# Shaping a minibinder against erythromycin 3''-O-methyltransferase

The starting design is a 64-residue minibinder that lays two helices against its target, erythromycin 3''-O-methyltransferase. Every structure and binding effect described here is computed, and none is measured.

Target sequence: MNLVHRLCCDSDRWAKEVKGQVLPWVLADVDLGDNALEIGPGYGAFLRVLVDKTPKLTAVEIDPAMARRLQERYGEQARIINSDGTDTGLPAEEFSSVVSFTMLHHVPTTELQDELFAEAYRVLRPGGVFAGSDGIPSLLFSILHFRDTCNPIPPADLPDRLRAAGFHDVEVEVQAGRQRWRAQKPKA

Starting binder: SFEEFLRAGMKYKQLVAQLEKESDELIKKYGEDSKEVKANEEYYKPLFRIDIDELVRANDELNN

The predicted pose of the binder on its target:
């Protein structure tokens, strides 16, 4: 993440937008249940709101410095784990929900993104939900990520990729340069 | 216009490169967590807000 983008993601303006618009939109039809996992919380703009929306929250963050910052700020409200979101080490079928916000485009390859989907599927209980949001491919999005990893998923591709990971009832919606998705692990 | 969008994009990219260069120099001299690095970041925050807002506005005009 370039330094400018980092400063924007750790801003009061972004925090207000997340709380007031983005998160309500993404979670409108999503039941987090009693045990949620957030993959890649970064500076915690979504995490800080999610702590009030579920009884139990875990977050996995790959960057050790970021994970320490999250632990200091949110460690009494959520369990913070410094680990790779593609291979978390968490138990299978532990979570009622898995969420990911504005982080998939920072995953450098399609293969690693699909590994993240497989890990989300693995740690979800039967009937659990995977939901989230991200940017979409555009010239604006590419410019904003100058000197940064930028691998946004085309919304047209996302349903089939989530289905390939085993999810069903997949829904993807695009609004204002963002996409949201939700997908369900089969009840079995 | 598309010309306005490209100009705004160029301004943004130049500012990103400028901040990164200055930050690298300050980190080398004072350390990553120093007051000097943080003060430089605070100076740039409003400038990047202006440039990002201009870029987004110009993009919205292209899609309208």
């Amino acid at each position: 993440m370039n330094l400018v983008h980092r400063l924007c993601c750790d801003s009061d303006r972004w925090a207000k937008e997340v709380k007031g618009q983005v998160l309500p939109w993404v979670l409108a039809d999503v039941d987090l249940g009693d045990n949620a996992l957030e993959i890649g919380p970064g500076y915690g703009a979504f995490l800080r709101v999610l702590v009030d929306k579920t009884p139990k929250l875990t977050a996995v963050e790959i960057d050790p410095a970021m994970a320490r910052r999250l632990q200091e700020r949110y460690g009494e409200q959520a369990r913070i784990i410094n680990s790779d979101g593609t291979d978390t080490g968490l138990p299978a079928e532990e979570f009622s929900s898995v969420v990911s916000f504005t982080m998939l485009h920072h995953v450098p390859t399609t293969e690693l993104q699909d590994e993240l989907f497989a890990e989300a599927y693995r740690v979800l209980r039967p009937g659990g939900v995977f939901a989230g949001s991200d940017g979409i491919p555009s010239l604006l999005f590419s410019i904003l990520h100058f000197r940064d990893t930028c691998n946004p998923i085309p919304p047209a591709d996302l349903p089939d990729r989530l289905r390939a990971a085993g999810f069903h009832d997949v829904e993807v919606e695009v609004q204002a340069g963002r996409q949201r998705w939700r997908a369900q692990k089969p009840k079995a | 216009s598309f010309e306005e969008f490209l100009r705004a994009g160029m301004k943004y990219k130049q500012l990103v490169a400028q901040l990164e260069k200055e930050s690298d120099e300050l980190i080398k001299k004072y350390g990553e967590d120093s007051k000097e690095v943080k003060a430089n970041e605070e100076y740039y925050k409003p400038l990047f807000r202006i440039d990002i807002d201009e870029l987004v506005r110009a993009n919205d005009e292209l899609n309208n």

The binder covers two hydrophobic patches. Its F5, Y12, I52 and L55 gather around target L139, L140, I143 and L144, while its V16, L19, K45 and F48 cover target L3, V4 and L7. Salt bridges join binder E20, E41 and D53 to target R147, R6 and R13, respectively.

Each variant is made from the current lead, the best design so far, and compared with it. Mutations are always in the binder.

## Beside target R13 and R147

What happens with A to I at position 17 and R to F at position 49?

Result: The pair is predicted to be very damaging. Binder A17 only grazes target R147, and binder R49 lies against target R13 despite their like charges. Removing that repulsion sounds helpful, but the variant cannot be placed reliably on the target, so no new contacts explain the loss.

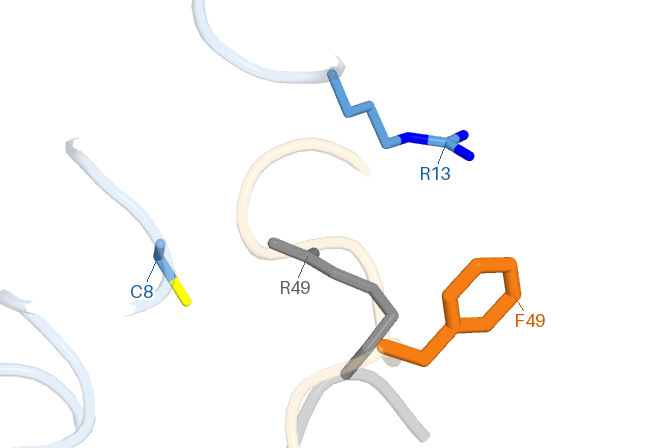
R to F at position 49 is shown near target C8 and R13, with the old side chain gray, the new one orange and target residues blue. In every panel, a dashed line is a polar contact in that particular model; the description keeps to bonds found in a majority of the models.

How about R to K at position 49 with I to N at position 52?

Result: Predicted binding is much weaker, and no dependable pose emerges. Lysine keeps the positive charge beside target R13, while asparagine puts a polar amide where isoleucine meets target L144. Lost hydrophobic packing may contribute, though the two effects cannot be separated.

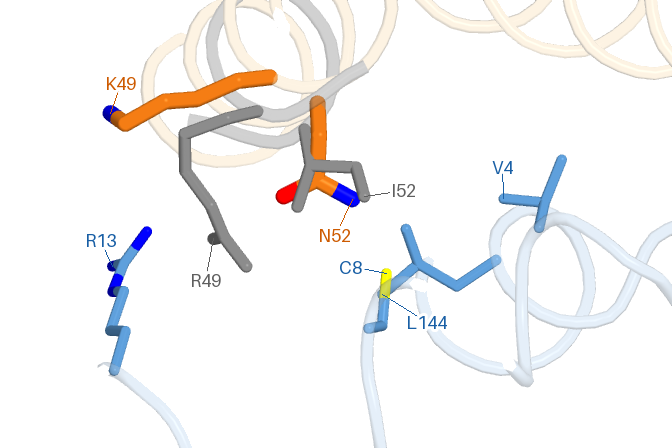
I to N at position 52 and R to K at position 49 appear with target V4, C8, R13 and L144.

## Around target L139, L140 and I143

What follows from F to W at position 5, E to P at position 20 and R to I at position 49?

Result: This variant ranks far lower, and its placement is uncertain. Tryptophan needs more room than the phenylalanine resting on target L139, L140 and I143. Proline cannot keep the salt bridge to target R147 and tends to disrupt a helix from within. Either could matter, as could the isoleucine.

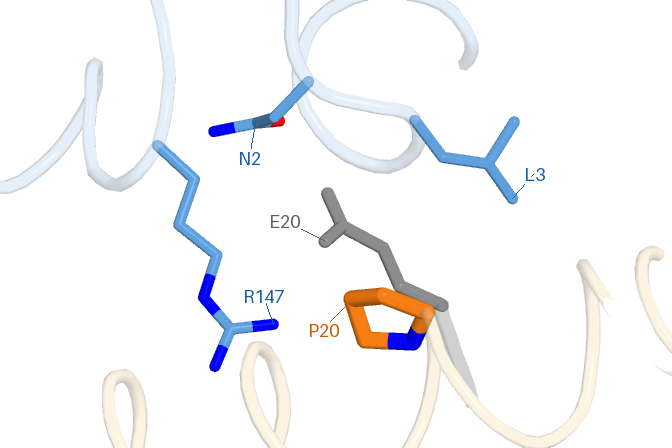
E to P at position 20 is drawn near target N2, L3 and R147, with the variant laid onto the earlier design's pose.

Where do F to M at position 5, A to L at position 17 and E to A at position 20 take the design?

Result: Together they are predicted to be severely damaging, leaving no clear binding arrangement. A flexible chain replaces the ring on the hydrophobic patch, and the acid paired with target R147 disappears. Both are plausible costs.

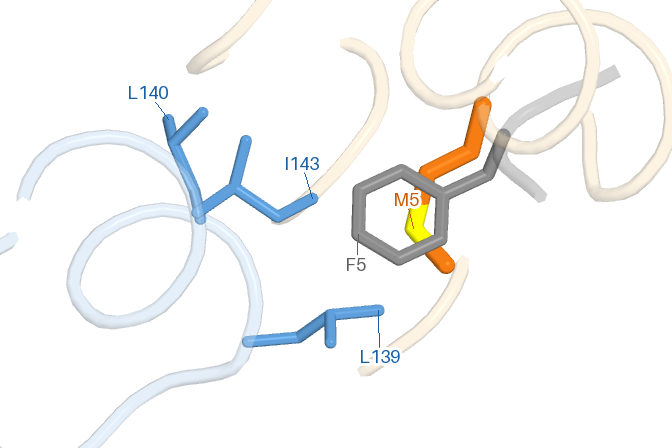
F to M at position 5 is shown beside target L139, L140 and I143.

And what of F to L at position 5, A to N at position 17 and L to F at position 55?

Result: Predicted binding is far weaker, with no trustworthy pose. In the current lead, binder F5 and L55 both touch target L140 and I143. Swapping their side chains preserves hydrophobicity, so shape may matter here, although the new asparagine could also be responsible.

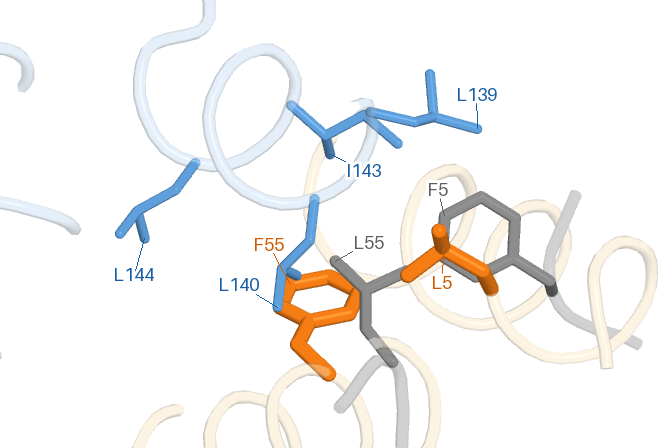
L to F at position 55 and F to L at position 5 appear with target L139, L140, I143 and L144.

## Along target L3, V4 and F146

What would you expect from A to I at position 17, L to F at position 19 and N to D at position 59?

Result: The combination is predicted to be advantageous, and all three mutations enter the current lead. Binder I17 rests on target F146 and R147, which is more than alanine reaches. Binder F19 extends leucine's contact with target L3 to V4 and L7, and binder F48 also gains target L7. Binder D59 touches target L140 just as asparagine does. Fuller hydrophobic coverage is a likely explanation, though no mutation is tested alone.

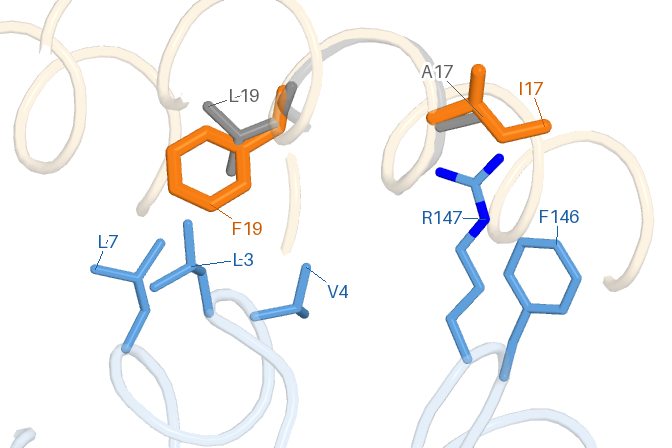
L to F at position 19 and A to I at position 17 are shown with target L3, V4, L7, F146 and R147.

How does the binder respond to Y to M at position 12 and K to E at position 13?

Result: It ranks much lower. Methionine still touches target I143 and L144 but loses tyrosine's hydrogen bond to the L144 backbone. Glutamate keeps lysine's contact with target F146 and loses I143. The aromatic ring and lysine's longer hydrocarbon stem may suit this nonpolar surface better.

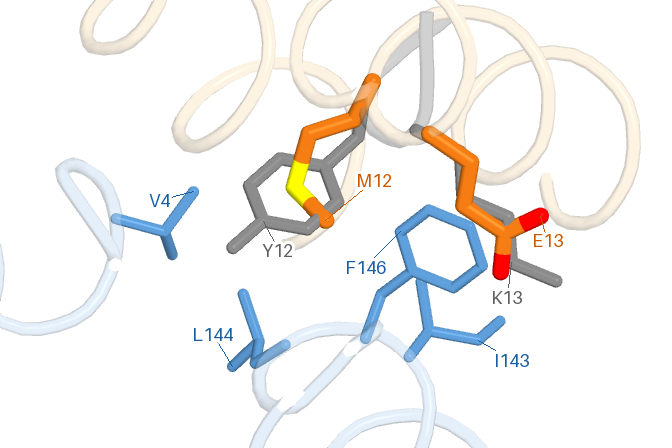
Y to M at position 12 and K to E at position 13 appear beside target V4, I143, L144 and F146.

What comes of F to S at position 2, V to F at position 16 and E to M at position 20?

Result: The set is predicted to be highly damaging. Binder F16 adds target N2 and R147 to valine's contacts, but methionine trades the R147 salt bridge for contact with target L3. Serine loses a faint touch on target L139, and binder F48 leaves target L7. The added packing apparently cannot repay these losses.

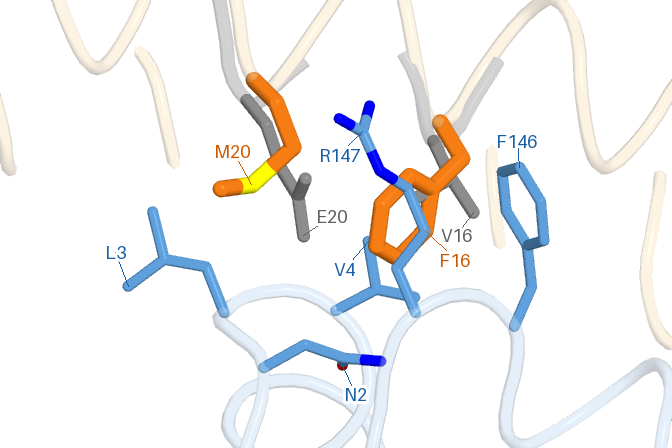
V to F at position 16 and E to M at position 20 are drawn with target N2, L3, V4, F146 and R147.

## Facing target L140, I143 and L144

How do G to D at position 9 and L to F at position 55 fare?

Result: Predicted binding is much weaker, and the binder finds no convincing placement. Binder G9 just brushes target I143, so aspartate may force a charge against a nonpolar surface. Phenylalanine may also crowd the space leucine fills against target L140, I143 and L144.

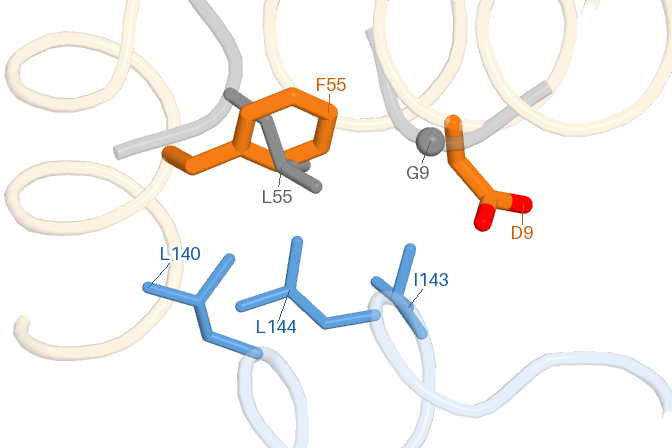
L to F at position 55 and G to D at position 9 appear with target L140, I143 and L144.

What about F to V at position 5, L to H at position 55 and V to I at position 56?

Result: This variant ranks far lower, with its pose unresolved. All three original residues touch target L140. Valine shortens the reach at position 5, histidine adds polarity and isoleucine adds bulk, so any of them might disturb the fit.

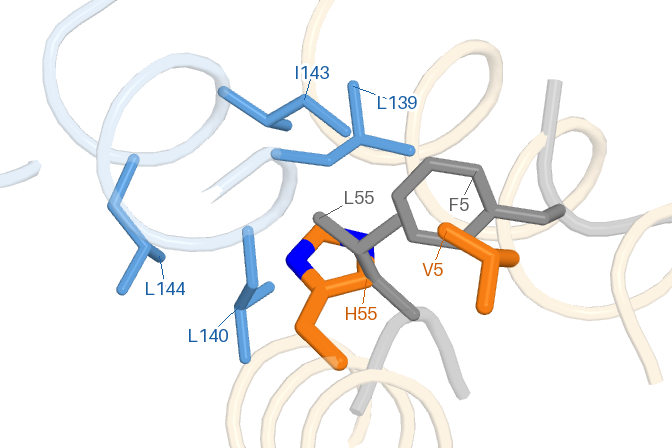
L to H at position 55 and F to V at position 5 are shown near target L139, L140, I143 and L144.

## From target L7 to R13

What is the effect of A to I at position 8, K to R at position 45 and R to F at position 49?

Result: Predicted binding is stronger, and the current lead takes on all three mutations. Binder R45 keeps lysine's packing on target L7, adds a hydrogen bond to its backbone and reaches target S11. Binder F49 meets target C8, S11 and R13 without the former charge repulsion. Position 8 makes no lasting contact before or after. Elsewhere, binder E20 gains target V4, binder E32 pairs with target R6, and binder E41 loses target L7.

Binder I17 and F49, very damaging as a pair in the starting design's predictions, now sit together in the current lead. Their effect seems to depend on the surrounding sequence.

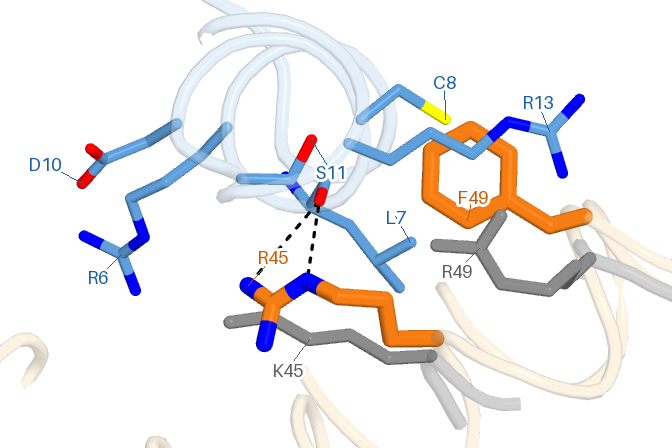
K to R at position 45 and R to F at position 49 appear with target L7, C8, S11, R13 and neighbors.

Where do K to I at position 13, R to I at position 45 and D to W at position 53 leave us?

Result: They are predicted to be very damaging. Binder I13 preserves contact with target I143 and F146, but binder I45 loses the hydrogen bond and scarcely reaches target L7. Tryptophan gives up the salt bridge to target R13 for no stable contact. Binder E41 regains target L7 but loses its bridge to R6, while binder E20 and I27 also lose packing. The missing polar links probably contribute.

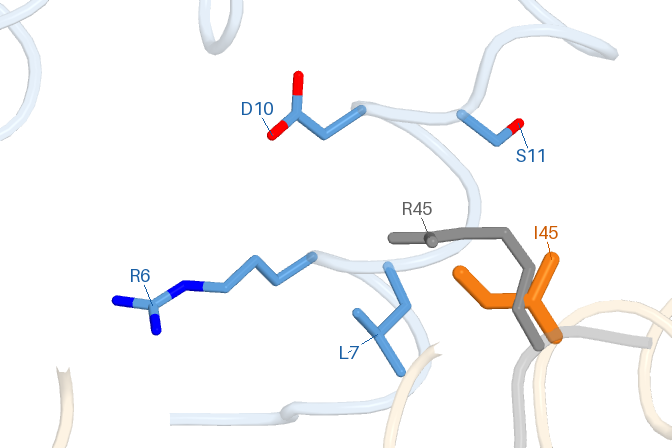
R to I at position 45 is drawn beside target R6, L7, D10 and S11.

## The rim and nearby surfaces

What do K to A at position 28, D to L at position 51 and E to M at position 54 do?

Result: They are predicted to be tolerated, ranking about the same, and are not carried forward. None of these positions holds a contact with the target before or after, which may be why removing their charges matters little.

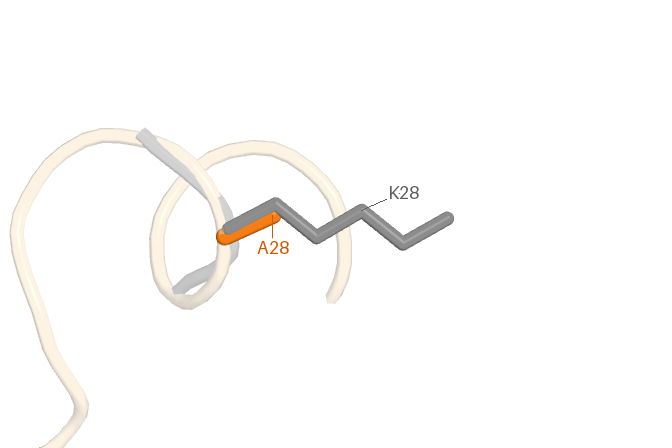
K to A at position 28 is shown with no target residue close enough to draw.

How would you rank G to F at position 9, D to N at position 33 and F to L at position 49?

Result: The variant ranks far lower and lacks a reliable pose. A ring at position 9 may collide with target I143, and asparagine removes the loop charge paired with target R69. Leucine also offers less surface than phenylalanine to target C8, S11 and R13. The blame cannot be divided.

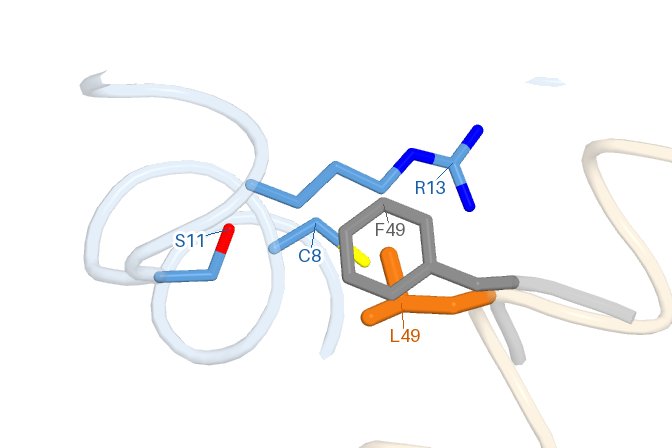
F to L at position 49 appears with target C8, S11 and R13.

What happens with E to P at position 3 and S to G at position 23?

Result: This variant ranks higher, and both mutations join the current lead. Position 3 still has no stable contact, and position 23 still only skims target L3. Binder D33 replaces E32 in pairing with target R6, binder Y12 loses its hydrogen bond to target L144, and binder F49 loses target C8. Proline is generally easier to accommodate at a helix's start, but the contacts do not explain the gain.

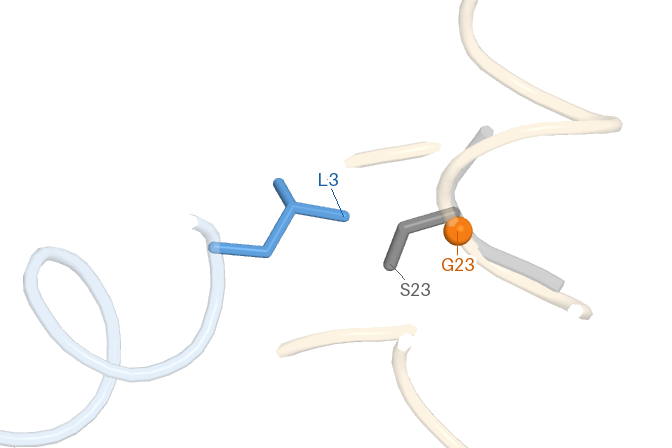
S to G at position 23 is shown beside target L3.

## The whole interface

This current lead is the best design overall, with a confidently modelled interface and far stronger predicted binding than the start. It carries P3, I8, I17, F19, G23, R45, F49 and D59.

Final binder: SFPEFLRIGMKYKQLVIQFEKEGDELIKKYGEDSKEVKANEEYYRPLFFIDIDELVRADDELNN

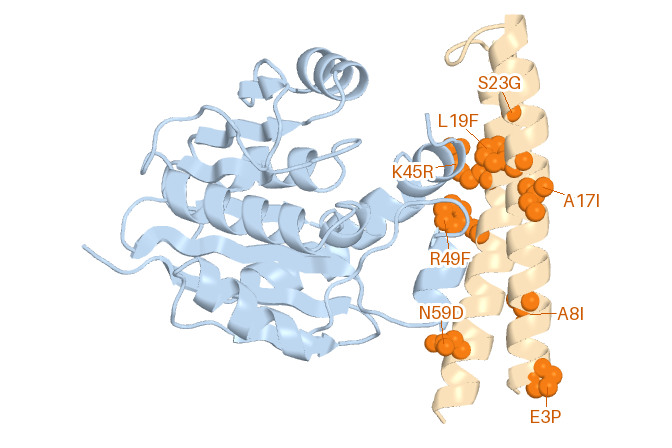
The final complex shows the target in pale blue and the binder in pale orange, with side chains that differ from the start as orange spheres.

What does this target want? The predictions favor well-fitted hydrophobic side chains on both patches: binder F5, Y12, I52 and L55 around target L140, I143 and L144, and binder V16, F19 and F48 around target L3, V4 and L7. They also favor nonpolar surface from binder K13 and I17 against target F146 and, in this sequence, an aromatic F49 beside target R13.

Around that core, they favor acids facing the target's arginines: binder E20 for R147, E32 and D33 for R69, D33 and E41 for R6, and D53 for R13. Binder R45 supplies a long hydrogen-bond donor to the backbone of target L7.

The predictions argue against removing those polar links, enlarging binder G9, or reshaping binder F5 and L55. Because every variant combines mutations, these are patterns to test one position at a time.